A tryptophan on one of the target's helices is the landmark of this site: its broad indole ring meets both helices of the starting design. The target is a cytoplasmic protein from Gammaproteobacteria, and the design is a 66-residue minibinder. Nothing here is measured; structures and binding effects alike are computational predictions.

Target sequence: MEVIFIKGDGRYGRLCCVPEDASRTETQMPEQGIAPHDMIHYVVEKTLGIGGAFYGQLKAGANISFTLEHNQLSRQIADKTQVWQTESMVEALQSLYWSQDLNFEGFCYLLAQGCEQRGLTVPAVSEHEFRQIIDEITELTRQWQALIQGQSMTLVF

Starting binder: MSKQERASRAKKIYQSLIPYRVRRYAWLLAILDDDDDDEPSDDDEAEAVSEVRFSFRLLIKYLARS

Structure prediction before any mutation:
């Protein structure tokens, strides 16, 4: 599945997904901050092999807006635990980038707090996997910040 | 940039994203609840607000510890 991040005017860009066996889907996304929220989702879900969260649903043909006509596909693919574990990881990573403190101990603390609050088991993320995630987010952020309005980045999920 | 300036900027950015996150989480909750209503309910929206408020408090706690 192609995942296309399109630079906007500094407030809202676009995310477009092109699954092999389904119609393309597109929505506006906030581009404020360091990296788009959904770009962090891409790195986490791809690196850790997570199939039941945001991009797994889109790859199965769900619409990014999650409208009525796509809810059945989302419900078949969505894993409640994976969805909220993934959100917890993305929140932790955003907090590290906003604090400019990219350390594994901080990631583990924030992830455990997010999962505990939601009544979830804490997913096992190794320091090696964390470093892979940080390295990829850092590189994709560099590419994203270099784009001018109307330019895009294409990733494969 | 100072620690205080970073914390202030992070809070402003997060606050600007709150409406988007609330809408996004309300739709996730509606999909995951496995009921016949495919749109977010008032309860789903209230739960989404609670989730976003928790995430914001956690960010603030983390910024304060450094």
């Amino acid at each position: 599945m192609e995942v296309i991040f399109i630079k906007g005017d500094g407030r809202y860009g676009r995310l477009c997904c092109v699954p092999e066996d389904a119609s393309r889907t597109e929505t506006q996304m906030p581009e404020q901050g360091i990296a788009p929220h959904d770009m962090i989702h891409y790195v986490v879900e791809k690196t850790l092999g997570i199939g039941g969260a945001f991009y797994g649903q889109l790859k199965a043909g769900a619409n990014i807006s999650f409208t009525l006509e796509h809810n059945q596909l989302s419900r078949q693919i969505a894993d409640k635990t994976q969805v909220w574990q993934t959100e917890s990881m993305v929140e932790a990573l955003q907090s590290l980038y906003w604090s400019q403190d990219l350390n594994f101990e901080g990631f583990c603390y924030l992830l455990a707090q997010g999962c505990e609050q939601r009544g979830l088991t804490v997913p096992a993320v190794s320091e090696h996997e964390f470093r892979q995630i940080i390295d990829e987010i850092t590189e994709l952020t560099r590419q994203w910040q270099a784009l001018i309005q109307g330019q895009s980045m294409t990733l494969v999920f | 940039m100072s620690k205080q300036e970073r914390a202030s900027r992070a809070k402003k950015i997060y606050q600007s994203l709150i409406p988007y996150r609330v809408r996004r989480y309300a739709w996730l909750l509606a999909i995951l609840d496995d009921d016949d209503d495919d749109e977010p309910s008032d309860d789903d929206e209230a739960e989404a607000v609670s989730e976003v408020r928790f995430s914001f408090r956690l960010l603030i706690k983390y910024l304060a510890r450094s």

Each variant is built on the best design so far, the baseline, and compared with it. Changes are always in the binder, and the residues they contact are the target's.

## Variant 1: Tyr20Arg, Arg21Ile, Asp38Glu

In helix 1, Tyr20 rests on Pro30 and hydrogen-bonds to the target's Asp38, while Arg21 hydrogen-bonds to Gln94. The binder's own Asp38, in the loop, touches Leu68 and Asn71 and pairs with Arg75.

Together, these changes are predicted to strongly disfavor binding. The model finds no reliable placement for the binder, so the cause cannot be traced, and the baseline stays.

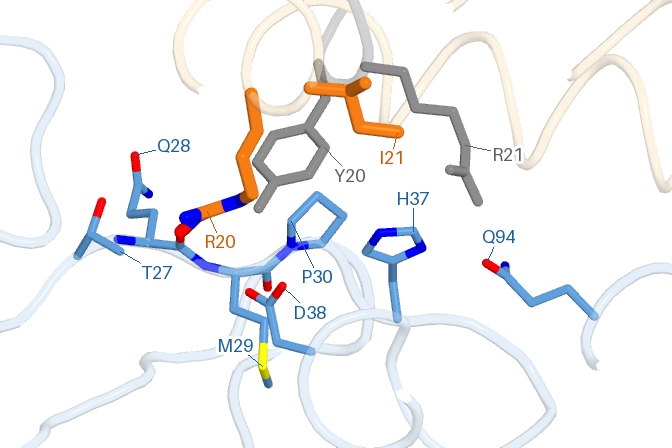
Tyr20Arg and Arg21Ile near the target's Pro30, His37, Asp38 and Gln94, with old side chains gray, new ones orange and target residues blue. Dashes in these pictures mark polar contacts in a single prediction; only those that persist from model to model count as bonds in the text.

## Variant 2: Arg21Leu

This change removes Arg21 and its hydrogen bond to Gln94.

The predicted effect is a large increase in binding, making this the new baseline. Leu21 packs against His37, and the neighboring Tyr20 adds contact with Met29. The spot probably suits a nonpolar side chain better than a charge, which is costly to strip of water.

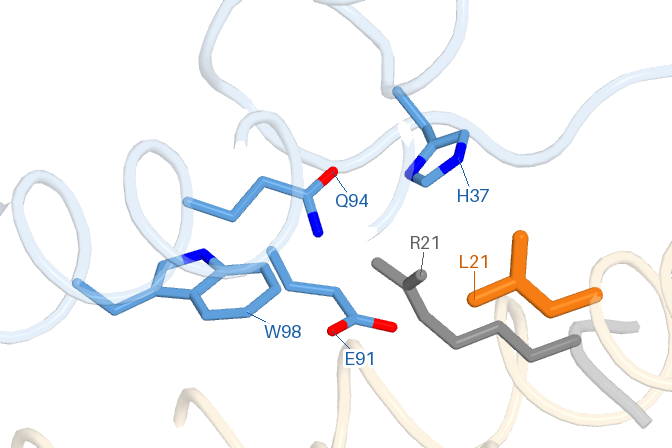
Arg21Leu among the target's His37, Glu91, Gln94 and Trp98.

## Variant 3: Ser55Thr

Ser55, in helix 2, touches Glu91 and hydrogen-bonds to it.

The variant roughly matches the baseline in predicted binding and is not kept. Threonine retains the hydroxyl and the same contacts, and its extra methyl apparently adds little.

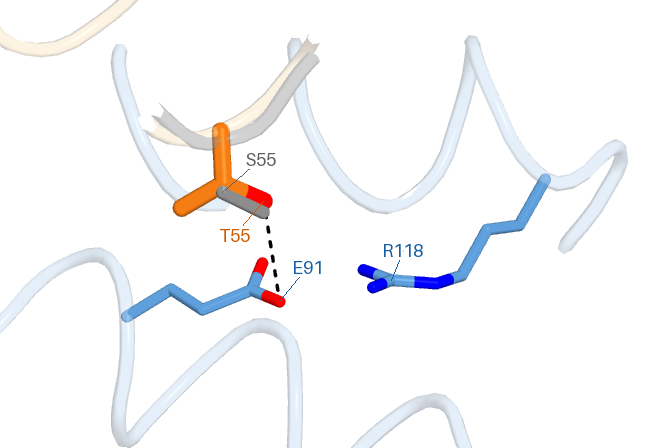
Ser55Thr beside the target's Glu91 and Arg118.

## Variant 4: Tyr14Asn, Ile31Ala, Arg65Leu

Tyr14 lies against the landmark Trp98. Ile31 touches Phe66, Asn71 and Ser74, with a backbone hydrogen bond to Arg75, and Arg65 only grazes Tyr109.

According to the model, these changes sharply decrease binding, so they are dropped. Asn14 and Leu65 make no lasting contact, and Ala31 keeps only the backbone bond. Lost packing at both ends of helix 1's binding face is a plausible cause.

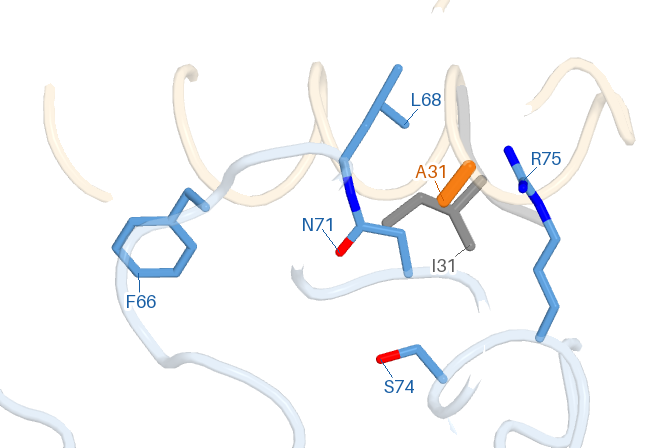
Ile31Ala near the target's Phe66, Asn71, Ser74 and Arg75.

## Variant 5: Trp27Val, Phe54Thr, Tyr62Ser

Trp27 covers Phe66 and Leu68, and the binder's Phe54 leans on Gln117. Tyr62 sits among Leu96, Ser99, Gly106, Tyr109 and Leu110.

For this binder, the set is expected to hinder binding, and the baseline stands. Val27 still reaches Phe66, and Thr54 reaches Gln117. Ser62 hydrogen-bonds to Ser99 and the Ser95 backbone but loses Leu96, Gly106 and Tyr109. The new bonds probably cannot repay the surface lost with the rings.

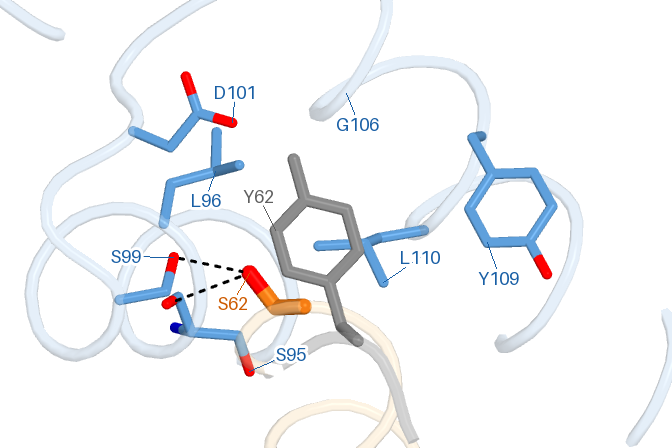
Tyr62Ser among the target's Ser95, Leu96, Ser99, Tyr109 and Leu110.

## Variant 6: Leu58Val, Leu59Trp, Tyr62Lys

Along helix 2, Leu58 contacts Leu110 and Gln113, Leu59 contacts Ser95 and Trp98, and Tyr62 occupies its niche by Tyr109.

The combination is predicted to disfavor binding and is set aside. Val58 hardly reaches its partners, Trp59 loses Trp98 despite its size, and Lys62 retains only Leu110. This face seems to need a matching shape more than bulk.

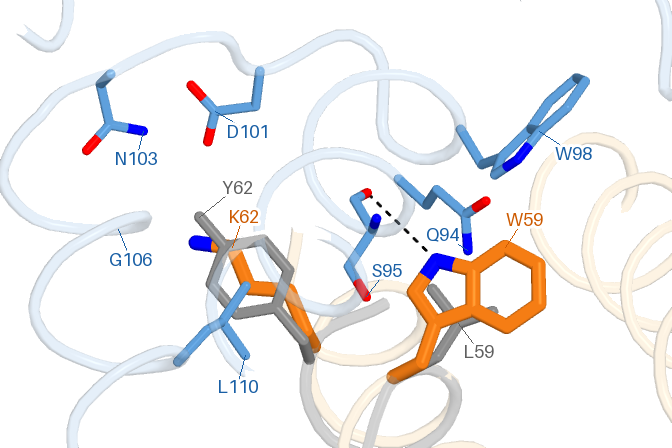
Tyr62Lys and Leu59Trp near the target's Ser95, Trp98, Gly106 and Leu110.

## Variant 7: Leu17Pro

Leu17, in the middle of helix 1, bridges Pro30 and Trp98.

The computed result is a large decrease in binding, with no dependable bound structure, so Leu17 stays. Proline lacks the amide hydrogen a helix needs, and it likely distorts helix 1 while removing a nonpolar contact.

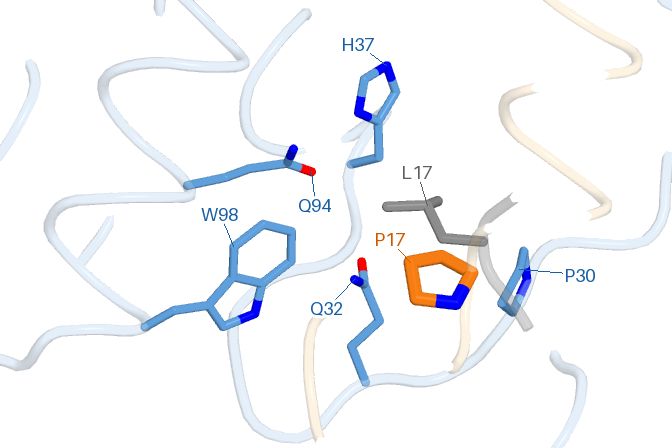
Leu17Pro near the target's Pro30, His37 and Trp98.

## Variant 8: Leu32Ile, Asp38Glu, Phe54Leu

Leu32 contacts Lys80 and Val83. The binder's Asp38 now just brushes Leu68 and Asn71, and its Phe54 rests on Gln117.

In predicted binding, this variant falls far short of the baseline and is discarded. The new residues keep those contacts, Ile32 adds Ala78, and elsewhere Leu58 loses Leu110. Such small shifts do not explain so large a drop.

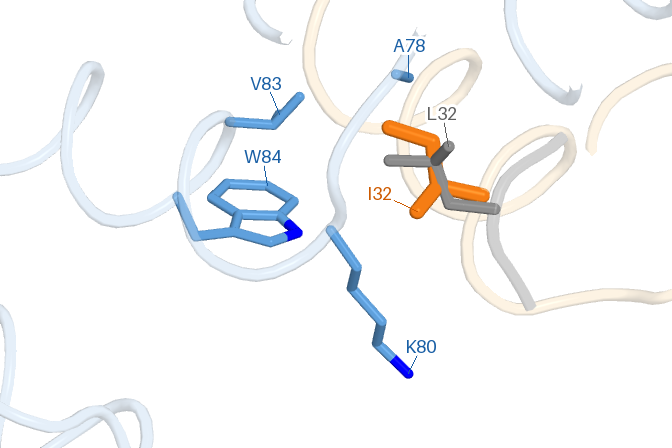
Leu32Ile beside the target's Ala78, Lys80, Val83 and Trp84.

## Variant 9: Leu21Glu

Leu21 packs against His37.

The model says this change greatly decreases binding, and it yields no trustworthy complex. Leu21 stays. Since leucine also beats arginine here, the site probably dislikes either charge, and the target's acidic Asp38 and Glu91 may further repel glutamate.

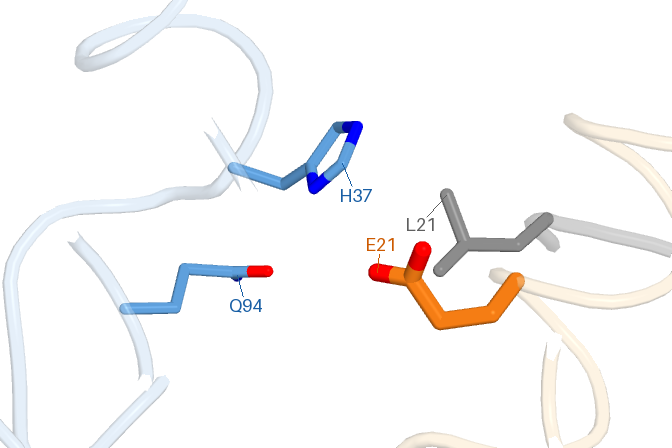
Leu21Glu near the target's His37 and Gln94.

## Variant 10: Tyr20Phe, Trp27Arg, Phe54Trp

Tyr20 touches Met29 and Pro30 and hydrogen-bonds to the target's Asp38. Trp27 covers Phe66 and Leu68, and the binder's Phe54 meets Gln117.

This set is predicted to help binding, and all three changes enter the baseline. Phe20 packs on Pro30 and His37, while Arg27 merely skims Ser65. Trp54 spreads over Gln113, Gly114 and Gln117 and hydrogen-bonds to the last. Glycine leaves room for a large ring, so that fit may contribute, but no change is isolated.

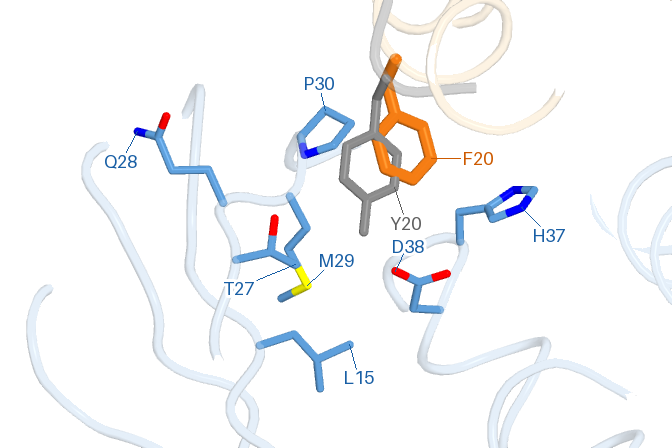
Tyr20Phe among the target's Met29, Pro30, His37 and Asp38.

## Variant 11: Arg6Lys

Arg6, near the start of helix 1, lies against Gln100.

The change has an essentially neutral influence on predicted binding and is not adopted. Lys6 lightly touches Trp98, Ser99 and Gln100, suggesting that this edge accepts either long, basic side chain.

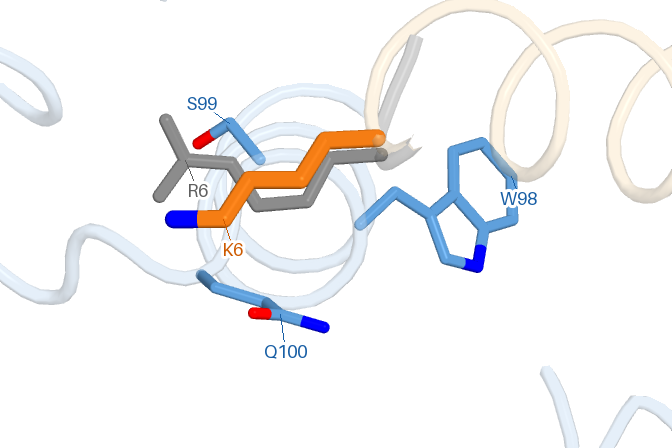
Arg6Lys near the target's Trp98, Ser99 and Gln100.

## Variant 12: Phe20Tyr, Leu21Arg, Trp54Phe

These changes restore three starting residues. In the baseline, Phe20 contacts Pro30 and His37, Leu21 grazes His37, and Trp54 spans Gln113, Gly114 and Gln117.

Modelled binding drops steeply, so the baseline holds. Tyr20 loses His37, and the binder's Phe54 loses Gln113 and the hydrogen bond to Gln117. Arg21 forms a salt bridge with Glu91, yet variant 2 suggests that arginine is part of the problem: an ion pair need not repay the cost of burying charge.

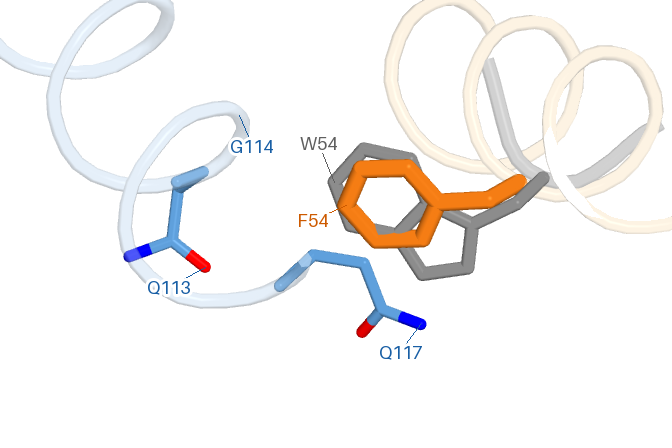
Trp54Phe against the target's Gln113, Gly114 and Gln117.

## Variant 13: Leu21His, Asp33Trp, Asp34Tyr

Leu21 lightly contacts His37. Where helix 1 meets the loop, Asp33 pairs with Lys80 and the Asp34 backbone hydrogen-bonds to Arg75.

The variant is predicted to underperform the baseline badly and is dropped. With no credible bound arrangement, the cause is uncertain. A more polar position 21 and the loss of acids near a basic patch are both candidates.

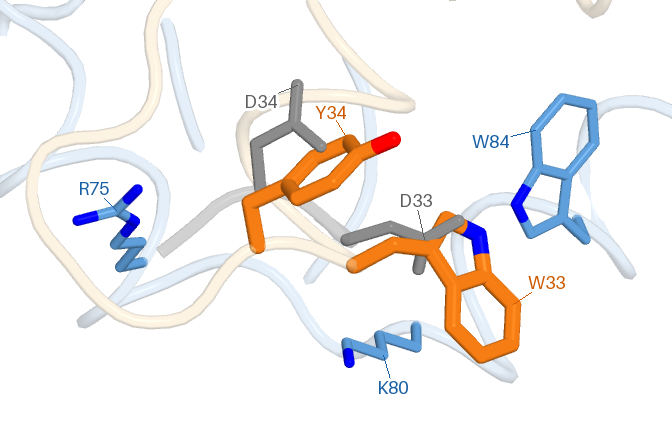
Asp33Trp and Asp34Tyr near the target's Arg75, Lys80 and Trp84.

## Variant 14: Ala10Val

Ala10 sits against Trp98.

According to the model, the change leaves binding about the same, so alanine stays. Val10 touches the same ring and finds no new partner, so its extra bulk seems merely tolerated.

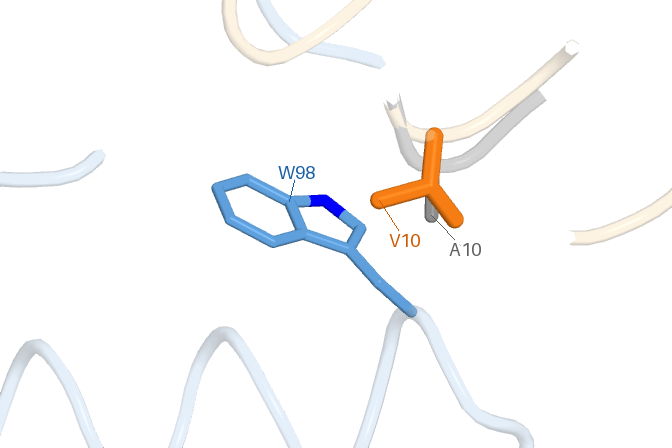
Ala10Val beside the target's Trp98.

## Variant 15: Ile31Gln, Asp35Glu, Pro40Leu

Ile31 packs on Asn71 and Ser74, with its backbone bonded to Arg75. In the loop, Asp35 brushes Arg75 and Pro40 has no steady partner.

The set is expected to hinder binding and is left behind. Gln31 makes only glancing contacts, and Glu35 and Leu40 make none that last. The binder also loses backbone bonds to Arg75 and the salt bridge to Lys80, suggesting that this end of the helix loosens.

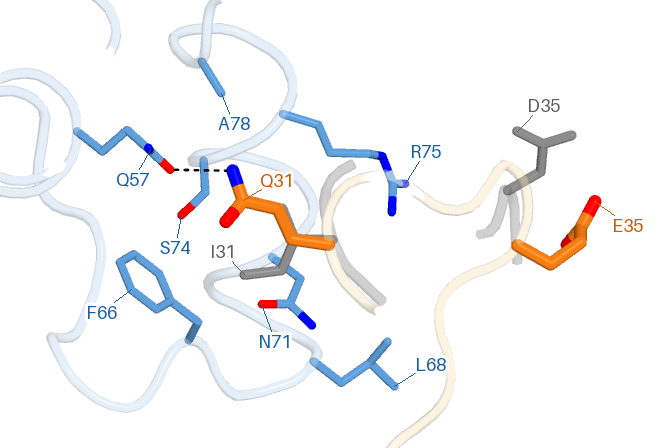
Ile31Gln and Asp35Glu near the target's Phe66, Asn71, Ser74 and Arg75.

## Variant 16: Tyr14Met, Leu21Glu, Asp34Tyr

Tyr14 rests on Trp98, Leu21 skims His37, and the Asp34 backbone bonds to Arg75.

These changes strongly disfavor binding in the prediction, which cannot place the binder with confidence. None is kept. Leu21Glu alone does the same in variant 9, so little can be inferred about the other two.

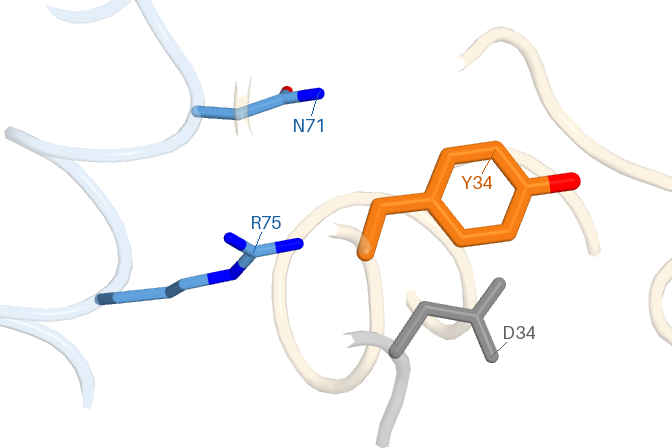
Asp34Tyr near the target's Asn71 and Arg75.

## Variant 17: Phe20Trp, Arg24Lys, Leu28Val

Phe20 contacts Pro30 and His37. Arg24 forms a salt bridge with the target's Asp38 and lies on the target's Phe54, while Leu28 touches Val83 and Trp84.

The predicted effect is a decrease in binding, and the baseline remains. Trp20 keeps its partners and adds the target's Asp38. Lys24 preserves the salt bridge but trades the target's Phe54 for His37, and Val28 loses Val83. The shorter side chains may fit less well, though the larger ring could also be responsible.

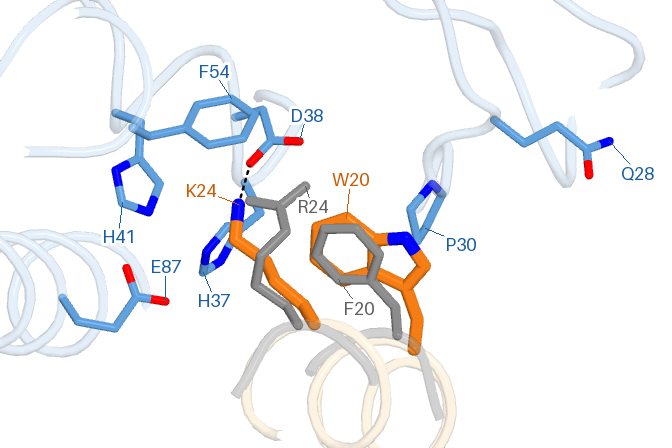
Phe20Trp and Arg24Lys near the target's Pro30, His37, Asp38 and Phe54.

## Variant 18: Tyr14Phe, Leu28Asn, Glu51Asp

Tyr14 packs on Trp98, Leu28 meets Val83 and Trp84, and Glu51 in helix 2 pairs with Arg118.

This variant is predicted to outperform the baseline and replaces it, with all three changes. Each new residue keeps those partners, although Asp51 sits close to the like-charged Glu91. Leu21 settles back onto His37 and Leu32 gains Ala78. A subtle reseating may help, but the contacts do not clearly explain the gain.

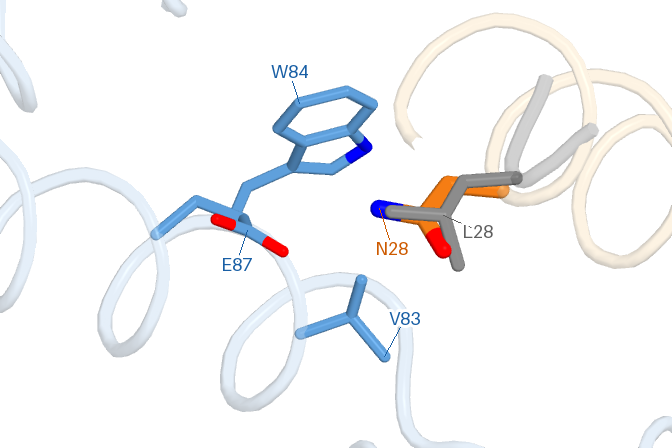
Leu28Asn beside the target's Val83, Trp84 and Glu87.

## Variant 19: Lys3Arg

Lys3, at the tip of helix 1, has no lasting target contact.

The model leaves binding essentially unaffected, and Lys3 stays. Arg3 finds no partner either, as expected for a similar side chain away from the interface.

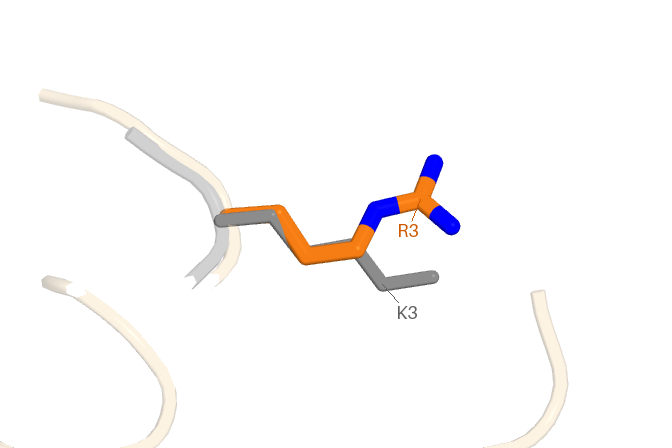
Lys3Arg, with no target residue close enough to be drawn.

## What the predictions favor

The best design is variant 18, carrying Tyr14Phe, Tyr20Phe, Arg21Leu, Trp27Arg, Leu28Asn, Glu51Asp and Phe54Trp. Its interface is modelled with confidence, and its predicted binding is far better than that of the start.

Final binder: MSKQERASRAKKIFQSLIPFLVRRYARNLAILDDDDDDEPSDDDEAEAVSDVRWSFRLLIKYLARS

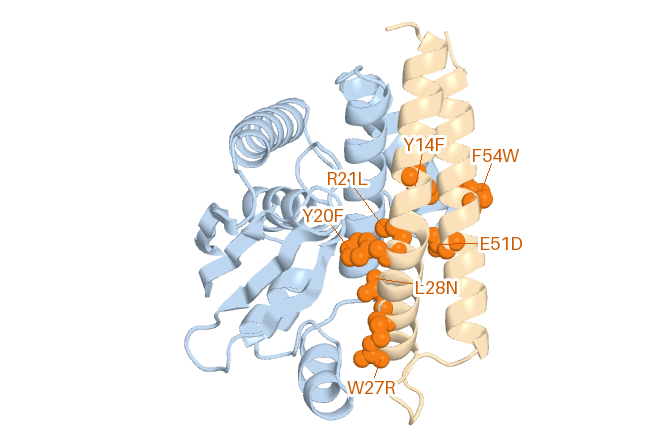
The final complex, with the target pale blue, the binder pale orange and side chains that differ from the start as orange spheres.

The clearest preference is for leucine at binder position 21, against the target's His37. Around it, the predictions favor nonpolar cover for the target's Pro30 and Trp98, supplied by Phe14, Leu17, Phe20 and Leu59. On helix 2, they favor leucine at 58 and large aromatics at 54 and 62, facing the target's Gly114 and Leu110 respectively. Apart from positions 17 and 21, that evidence comes from combined changes.

The favored design also uses Ile31 and Leu32 against the target's Ser74 and Val83. Its charges are matched: the binder's Arg24, Asp38 and Asp51 pair with the target's Asp38, Arg75 and Arg118, respectively. Conservative swaps at binder positions 3, 6, 10 and 55 make little predicted difference.

Above all, the predictions argue against a charge at 21 or a proline at 17. More tentatively, they disfavor shrinking the interface aromatics, giving up isoleucine at 31, or replacing the acids at 33 and 34 with bulky rings.